The target is a lipocalin-like domain-containing protein from Marinospirillum.

Target sequence: MHPKPFLAGAALLLLGTLSSNLHADAGQITGTWQCQQRLHPDPQVIVQLDYEHQFSPNRQFNLGGSLQAEFAGNQLLYRFRGDGDWSIENGHLLIETRNSEFRPDNATAQQFHDLGILKADQFNNAQSSDRFEILQLTNRDLHLKHTRENFITRCKRG

Starting minibinder sequence: MSKIVEGIKLKPKIKEEEVPEEKAEEIIKETKKELEEEIEKAKDDDSKGKVGVMKNKDKDGNTVYVLFRPANKGKEIEAHRLVVKKKS

Predicted structure:
Amino acid sequence: MHPKPFLAGAALLLLGTLSSNLHADAGQITGTWQCQQRLHPDPQVIVQLDYEHQFSPNRQFNLGGSLQAEFAGNQLLYRFRGDGDWSIENGHLLIETRNSEFRPDNATAQQFHDLGILKADQFNNAQSSDRFEILQLTNRDLHLKHTRENFITRCKRG
Amino acid sequence: MSKIVEGIKLKPKIKEEEVPEEKAEEIIKETKKELEEEIEKAKDDDSKGKVGVMKNKDKDGNTVYVLFRPANKGKEIEAHRLVVKKKS
């Protein structure tokens, strides 16, 4: 019985497993993304967030943007930023926020702050842990679902 | 990010009233005074005894005043929409 050359096929299968996409996912996340999300804290209230999320190769992130809502016919505007650490685990994006700022950006939001309805400085204490399921990751698109709060963030590279 | 999401408590309780144009200023002042008294009686310093006031227009072009304050220990926002109607 002559030896069979099927050992070369096994080596090719091992190379196939080494090319898994775990490292590619982190590499595809790195960079700058323009993100949007919509929240419904009440059936009558829509909150829109628009922000830039920068993921650095050294596992650090920065984000900054605006929050917009309408209340009783008037526009509420806030501005926010955050920074901290990111990582990828089992197809999930983990965000550890160390620092954050949240401030009124128009007169209505300033009234909400001053009246204690939405005290923006309550978010200046920095610790937040967020776990997102990665729903889509391409060179252009990053779609995330928060595993606990179930909100969806849709991002485009740029 | 989730702290901002979890911390947004925009749960409105909106009351709406149509008010005649000639009485609008008086009604707004009286409503504001009543709401400020309720805040002081509640012993809740979130608003510092003040009522927020906003002005806008509805889709029909009517002037609308919105008087608002925290309610239910800050878990809700009570808003009184006073729609100013012209005599017709």

All structures and outcomes here were computed rather than measured, so real binding may differ.

## Lys55Trp

Lys55Trp, in the binder's second strand, was computed to be strongly unfavorable. The lysine had only grazed target Asn74, yet the variant had no reliable binding pose. So faint a contact did not explain the result, and the starting design remained the parent sequence.

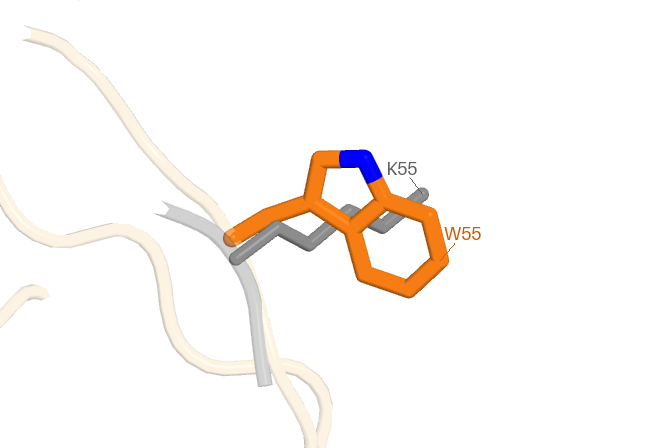
Lys55Trp overlaid on the parent's pose, with the old side chain gray, the new one orange and no target residue (blue in these close-ups) near enough to draw. These views use one predicted model apiece and draw its polar contacts as dashes; the text goes by what most predictions agree on, which may be fewer bonds.

## Ile77Tyr

In the binder's fourth strand, Ile77Tyr was also computed to be strongly unfavorable. Isoleucine had rested against a hydrophobic patch of target Phe71, Phe112 and Ile117. With tyrosine the model could not place the binder confidently, perhaps because the large, polar-tipped ring fitted poorly there.

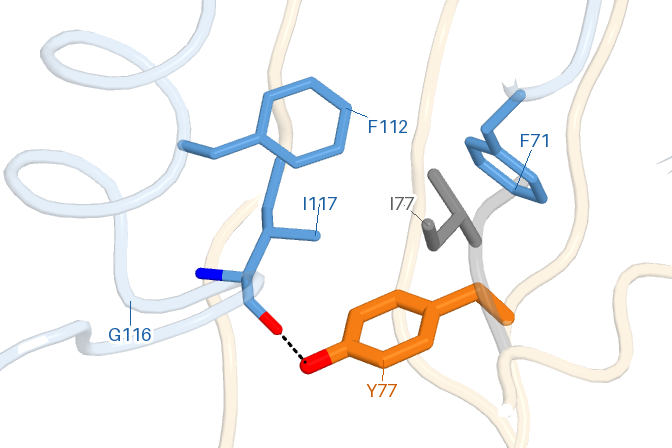
Ile77Tyr beside target Phe71, Phe112, Gly116 and Ile117.

## Gly7Arg and Asn56Leu

Gly7Arg in the first helix and Asn56Leu in the second strand were together computed to be highly unfavorable. Binder Gly7 had brushed target Leu118 and Phe123, while Asn56 had hydrogen-bonded to target Asn74 and the backbone of Ala72 and Gly73. No dependable pose emerged, and this variant alone could not separate the two effects.

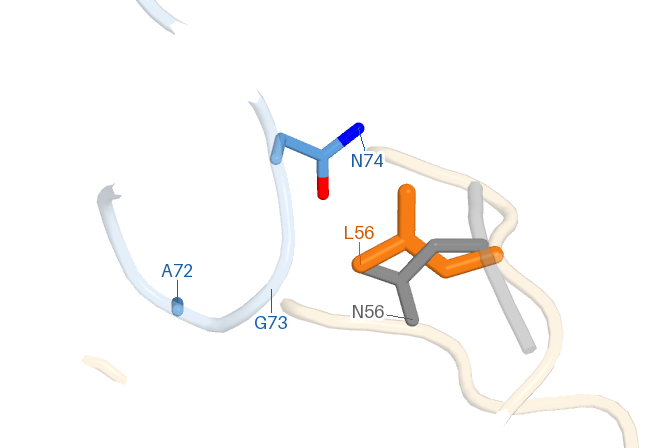
Asn56Leu overlaid on the parent's pose, near target Ala72, Gly73 and Asn74.

## Val53Ile

The second-strand substitution Val53Ile was computed to be very unfavorable, leaving the binder's placement uncertain. Valine had made a backbone hydrogen bond to target Gln111. Isoleucine has the same backbone, so that contact offered no direct explanation.

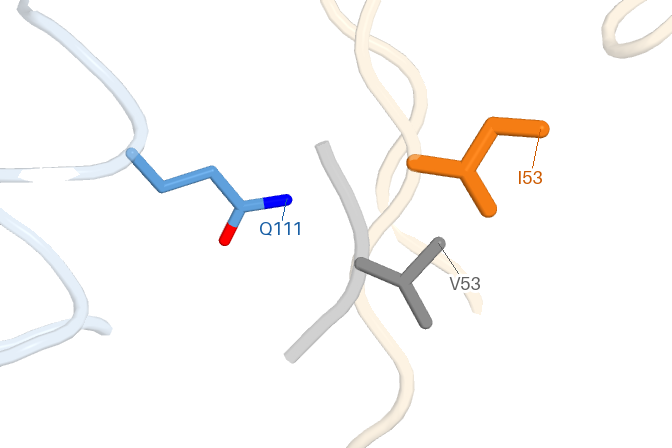
Val53Ile beside target Gln111.

## Asn56Leu

On its own, Asn56Leu was again computed to be strongly unfavorable, so it did not need Gly7Arg to unsettle the pose. Leucine is close to asparagine in size but has no side-chain amide. The likely cost was the hydrogen bonding to the target's Ala72–Asn74 stretch.

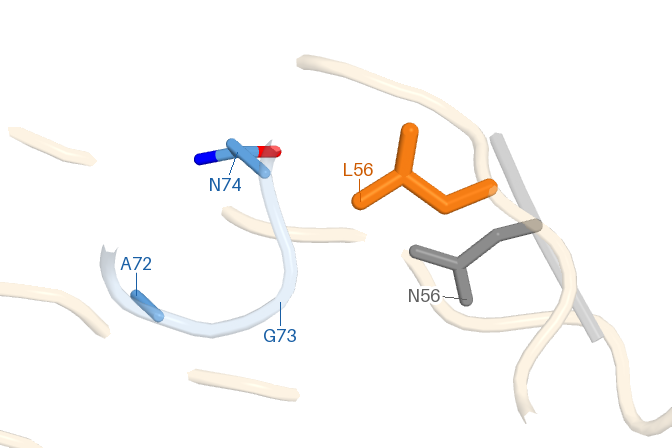
Asn56Leu beside target Ala72, Gly73 and Asn74.

## Pro12Val

Pro12Val, in the first strand, was computed to be favorable and was carried into the parent sequence. Proline had packed against target Asp42, Val45 and Phe71. Valine kept the Asp42 and Phe71 contacts and added a backbone hydrogen bond to Asp42, plausibly because it has the backbone NH that proline lacks. Binder Ile8 also gained contacts with target Leu39 and Leu118, although binder Arg81 lost its bond to target Ala72.

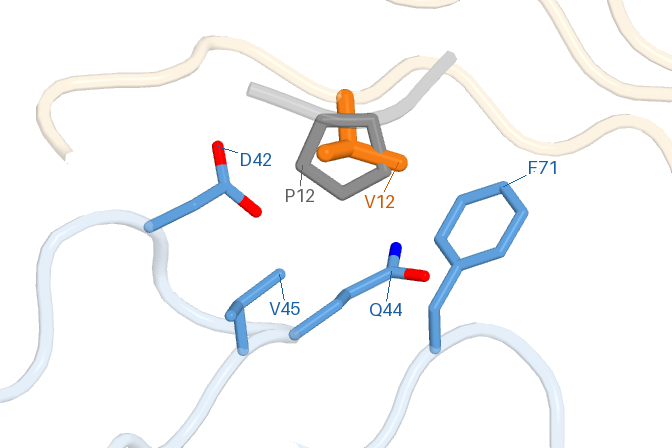
Pro12Val with target Asp42, Gln44, Val45 and Phe71.

## Phe68Met

A strongly unfavorable result was computed for Phe68Met, in the third strand. The ring had lain against target Phe71, Gln111, Phe112, Leu115 and Ile117. Methionine yielded no trustworthy pose, suggesting that a flexible hydrophobic chain could not replace a broad aromatic surface.

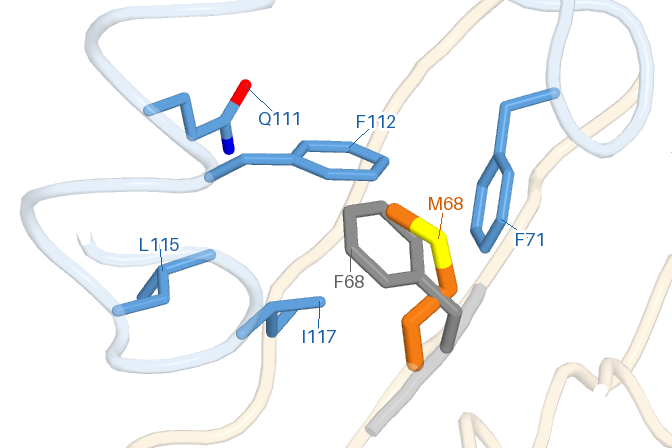
Phe68Met among target Phe71, Gln111, Phe112, Leu115 and Ile117.

## Pro70Gly

Further along the third strand, Pro70Gly was computed to be unfavorable. Proline had packed against target Leu115 and Ile117, whereas glycine only skimmed Ile117. Binder Lys48 also came near the like-charged target Lys119. Removing the ring probably cost both hydrophobic contact and backbone rigidity.

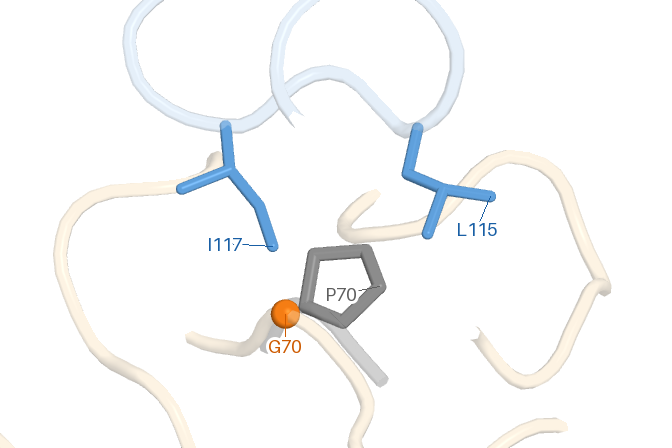
Pro70Gly near target Leu115 and Ile117.

## Asp46Arg

Asp46Arg, a charge reversal in a binder loop, was computed to be unfavorable. Aspartate had lightly touched target Leu115 and Gly116, and arginine packed against Gly116 without forming a salt bridge. Binder Leu10 and Pro70 lost contacts with target Leu118 and Leu115, respectively, which may have outweighed that gain.

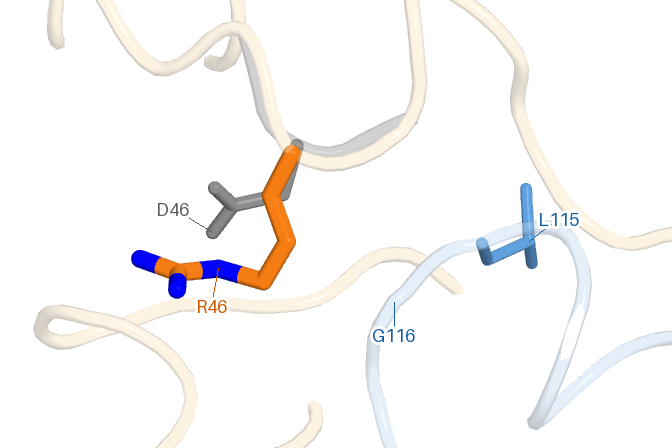
Asp46Arg near target Leu115 and Gly116.

## Phe68Tyr

The third-strand substitution Phe68Tyr was computed to be favorable and joined Val12 in the parent sequence. Tyrosine retained the ring's contacts with target Phe71, Gln111, Phe112, Leu115 and Ile117 and added a hydrogen bond to Gln111. Its hydroxyl apparently found a polar partner at the edge of the hydrophobic patch without sacrificing packing.

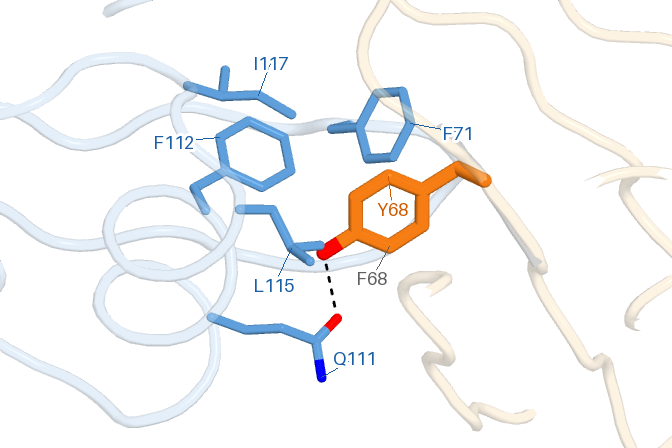
Phe68Tyr among target Phe71, Gln111, Phe112, Leu115 and Ile117.

## Tyr68Asn

At the same position, Tyr68Asn was computed to be highly unfavorable. Asparagine hydrogen-bonded to target Asn74 instead of Gln111 and packed only against Phe112. Binder Val12 also lost its bond to target Asp42. Taken with the methionine variant, this suggested that the ring was the main requirement and the hydrogen bond a bonus.

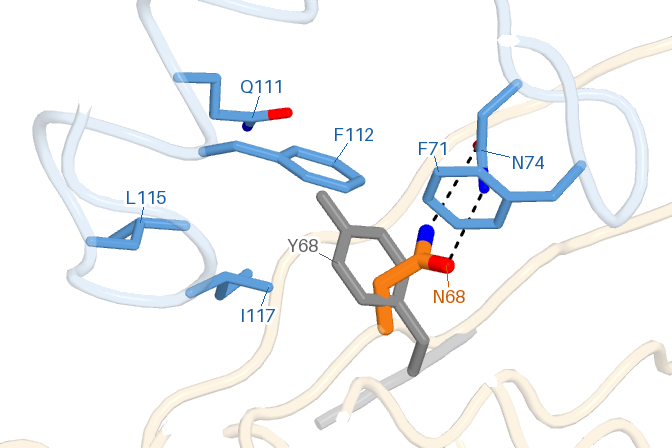
Tyr68Asn with target Phe71, Asn74, Gln111, Phe112, Leu115 and Ile117.

## Lys3Pro and Ile14Lys

Pairing Lys3Pro in the first helix with Ile14Lys in the first strand was computed to be very unfavorable, and no convincing pose remained. Binder Lys3 had packed against target Ala126 and Ser128, and Ile14 against target Gln44. Proline may have distorted the helix, or lysine may have packed poorly, but neither was tested alone.

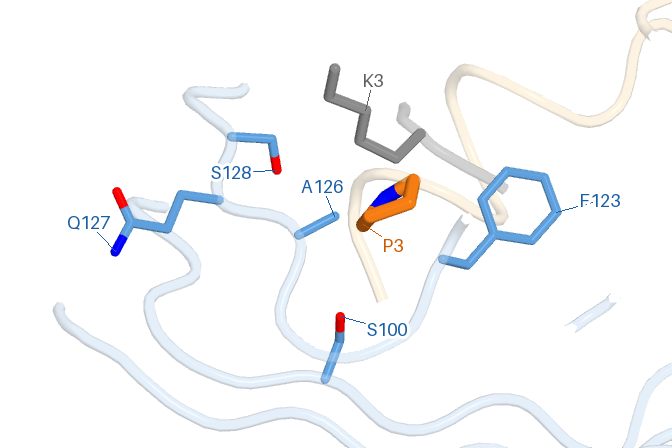
Lys3Pro near target Ser100, Phe123, Ala126, Gln127 and Ser128.

## Ile77Leu

Ile77Leu, a swap of isomers in the fourth strand, was computed to be unfavorable. Leucine still touched target Phe71, Phe112 and Ile117, but binder Met54 lost contact with Phe112 and binder Val66 with Phe71. As with tyrosine, shape seemed to matter: isoleucine's branching close to the backbone suits strands and may have supported the neighboring packing.

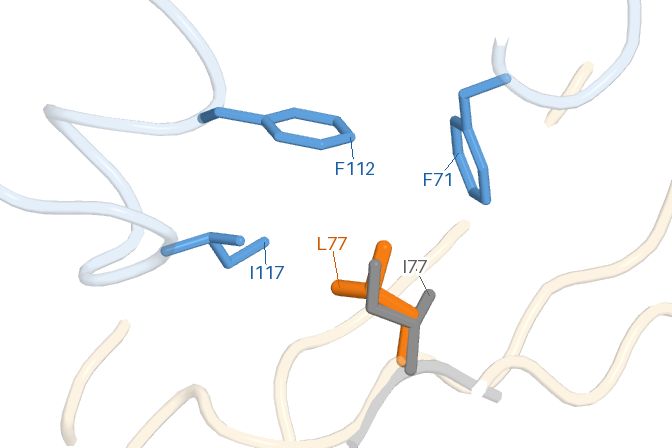
Ile77Leu against target Phe71, Phe112 and Ile117.

## Val51Tyr

The loop substitution Val51Tyr was computed to be roughly neutral and was not kept. Both side chains made only glancing contact with target Leu115, so the larger ring added no useful packing.

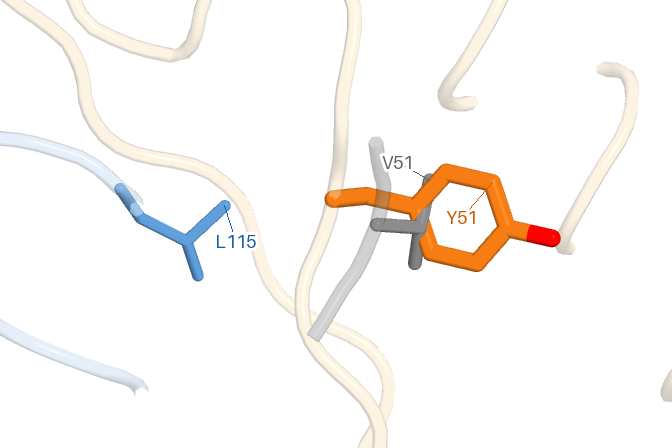
Val51Tyr near target Leu115.

## Gly74Asn

In another binder loop, Gly74Asn was computed to be strongly unfavorable. Glycine had grazed target Gly116 and Ile117, while asparagine held no consistent target contact. Distant contacts shifted too, with binder Lys3 leaving target Ser128 and binder Ile8 exchanging target Pro41 for Leu67. The loop may have needed a backbone conformation that glycine adopts more easily.

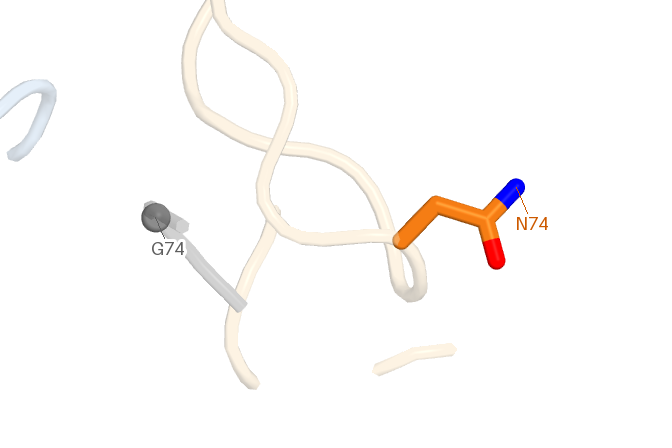
Gly74Asn with the parent overlaid on the variant's pose and no target residue near enough to draw.

## Met54Trp

The outcome computed for Met54Trp, in the second strand, was highly unfavorable. Methionine had nestled among target Phe71, Asn74, Thr108 and Phe112. Tryptophan left the binder without a credible pose, possibly because its rigid double ring could not fit the space that a flexible chain had filled.

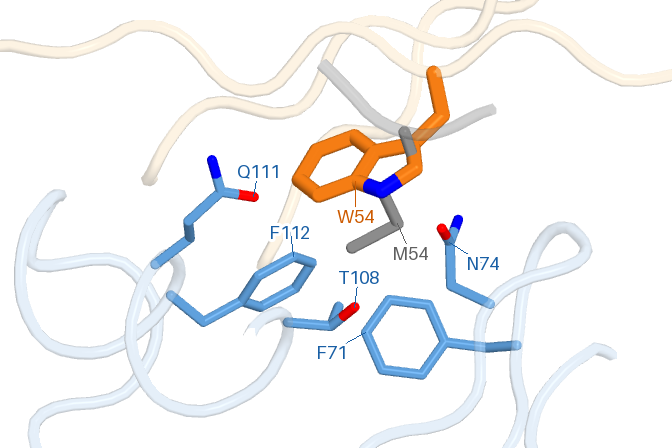
Met54Trp among target Phe71, Asn74, Thr108, Gln111 and Phe112.

## Lys3Tyr and Val66Ile

Lys3Tyr in the first helix and Val66Ile in the third strand were jointly computed to be favorable, and both were kept. Tyrosine preserved lysine's packing against target Ala126 and Ser128 and also reached Thr97 and Ser100. Isoleucine, like valine, touched target Phe71 and Ala72. Binder Ile4 exchanged target Phe102 for Leu49, and binder Ile8 gained target Phe123. Broader packing may have helped, but the gain could not be assigned to either substitution.

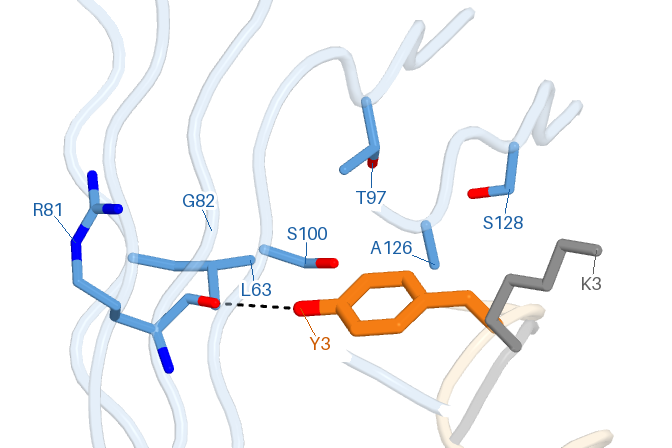
Lys3Tyr with nearby target residues including Thr97, Ser100, Ala126 and Ser128.

## What the predictions favored

The best design carried Lys3Tyr, Pro12Val, Val66Ile and Phe68Tyr. It was computed to be far more favorable than the start, with a confidently predicted interface.

Final sequence: MSYIVEGIKLKVKIKEEEVPEEKAEEIIKETKKELEEEIEKAKDDDSKGKVGVMKNKDKDGNTVYILYRPANKGKEIEAHRLVVKKKS

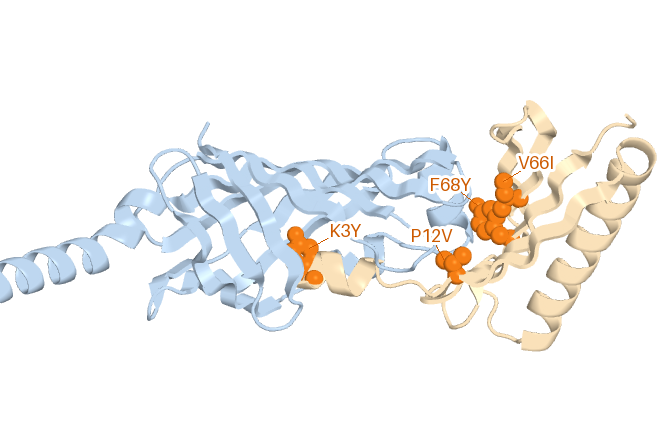
The final complex, with the target pale blue, the binder pale orange and the substituted side chains as orange spheres.

The predictions favored closely fitted hydrophobic side chains on the target patch formed by Phe71, Phe112, Leu115 and Ile117. On the binder, this meant an aromatic ring at 68, preferably tyrosine for its bond to target Gln111, with isoleucine at 77, methionine at 54 and proline at 70. Nearby, they favored asparagine at binder position 56 for hydrogen bonding to the target's Ala72 backbone, and valine at 12, whose backbone bonded to target Asp42.

The binder's N-terminal segment supplied another contact area. Met1, Ile4, Val5 and Ile8 covered hydrophobic target residues including Leu49, Phe80, Phe123 and Phe151, while Ser2 bonded to target Asp130. These positions were never varied, and Tyr3 and Ile66 were supported only as a pair.

The predictions argued against extra bulk at binder positions 53, 54 and 77, against removing the rings at 68 and 70, and against a nonpolar replacement at 56. Even positions with little target contact called for caution, since Asp46Arg, Lys55Trp and Gly74Asn were all computed to be unfavorable.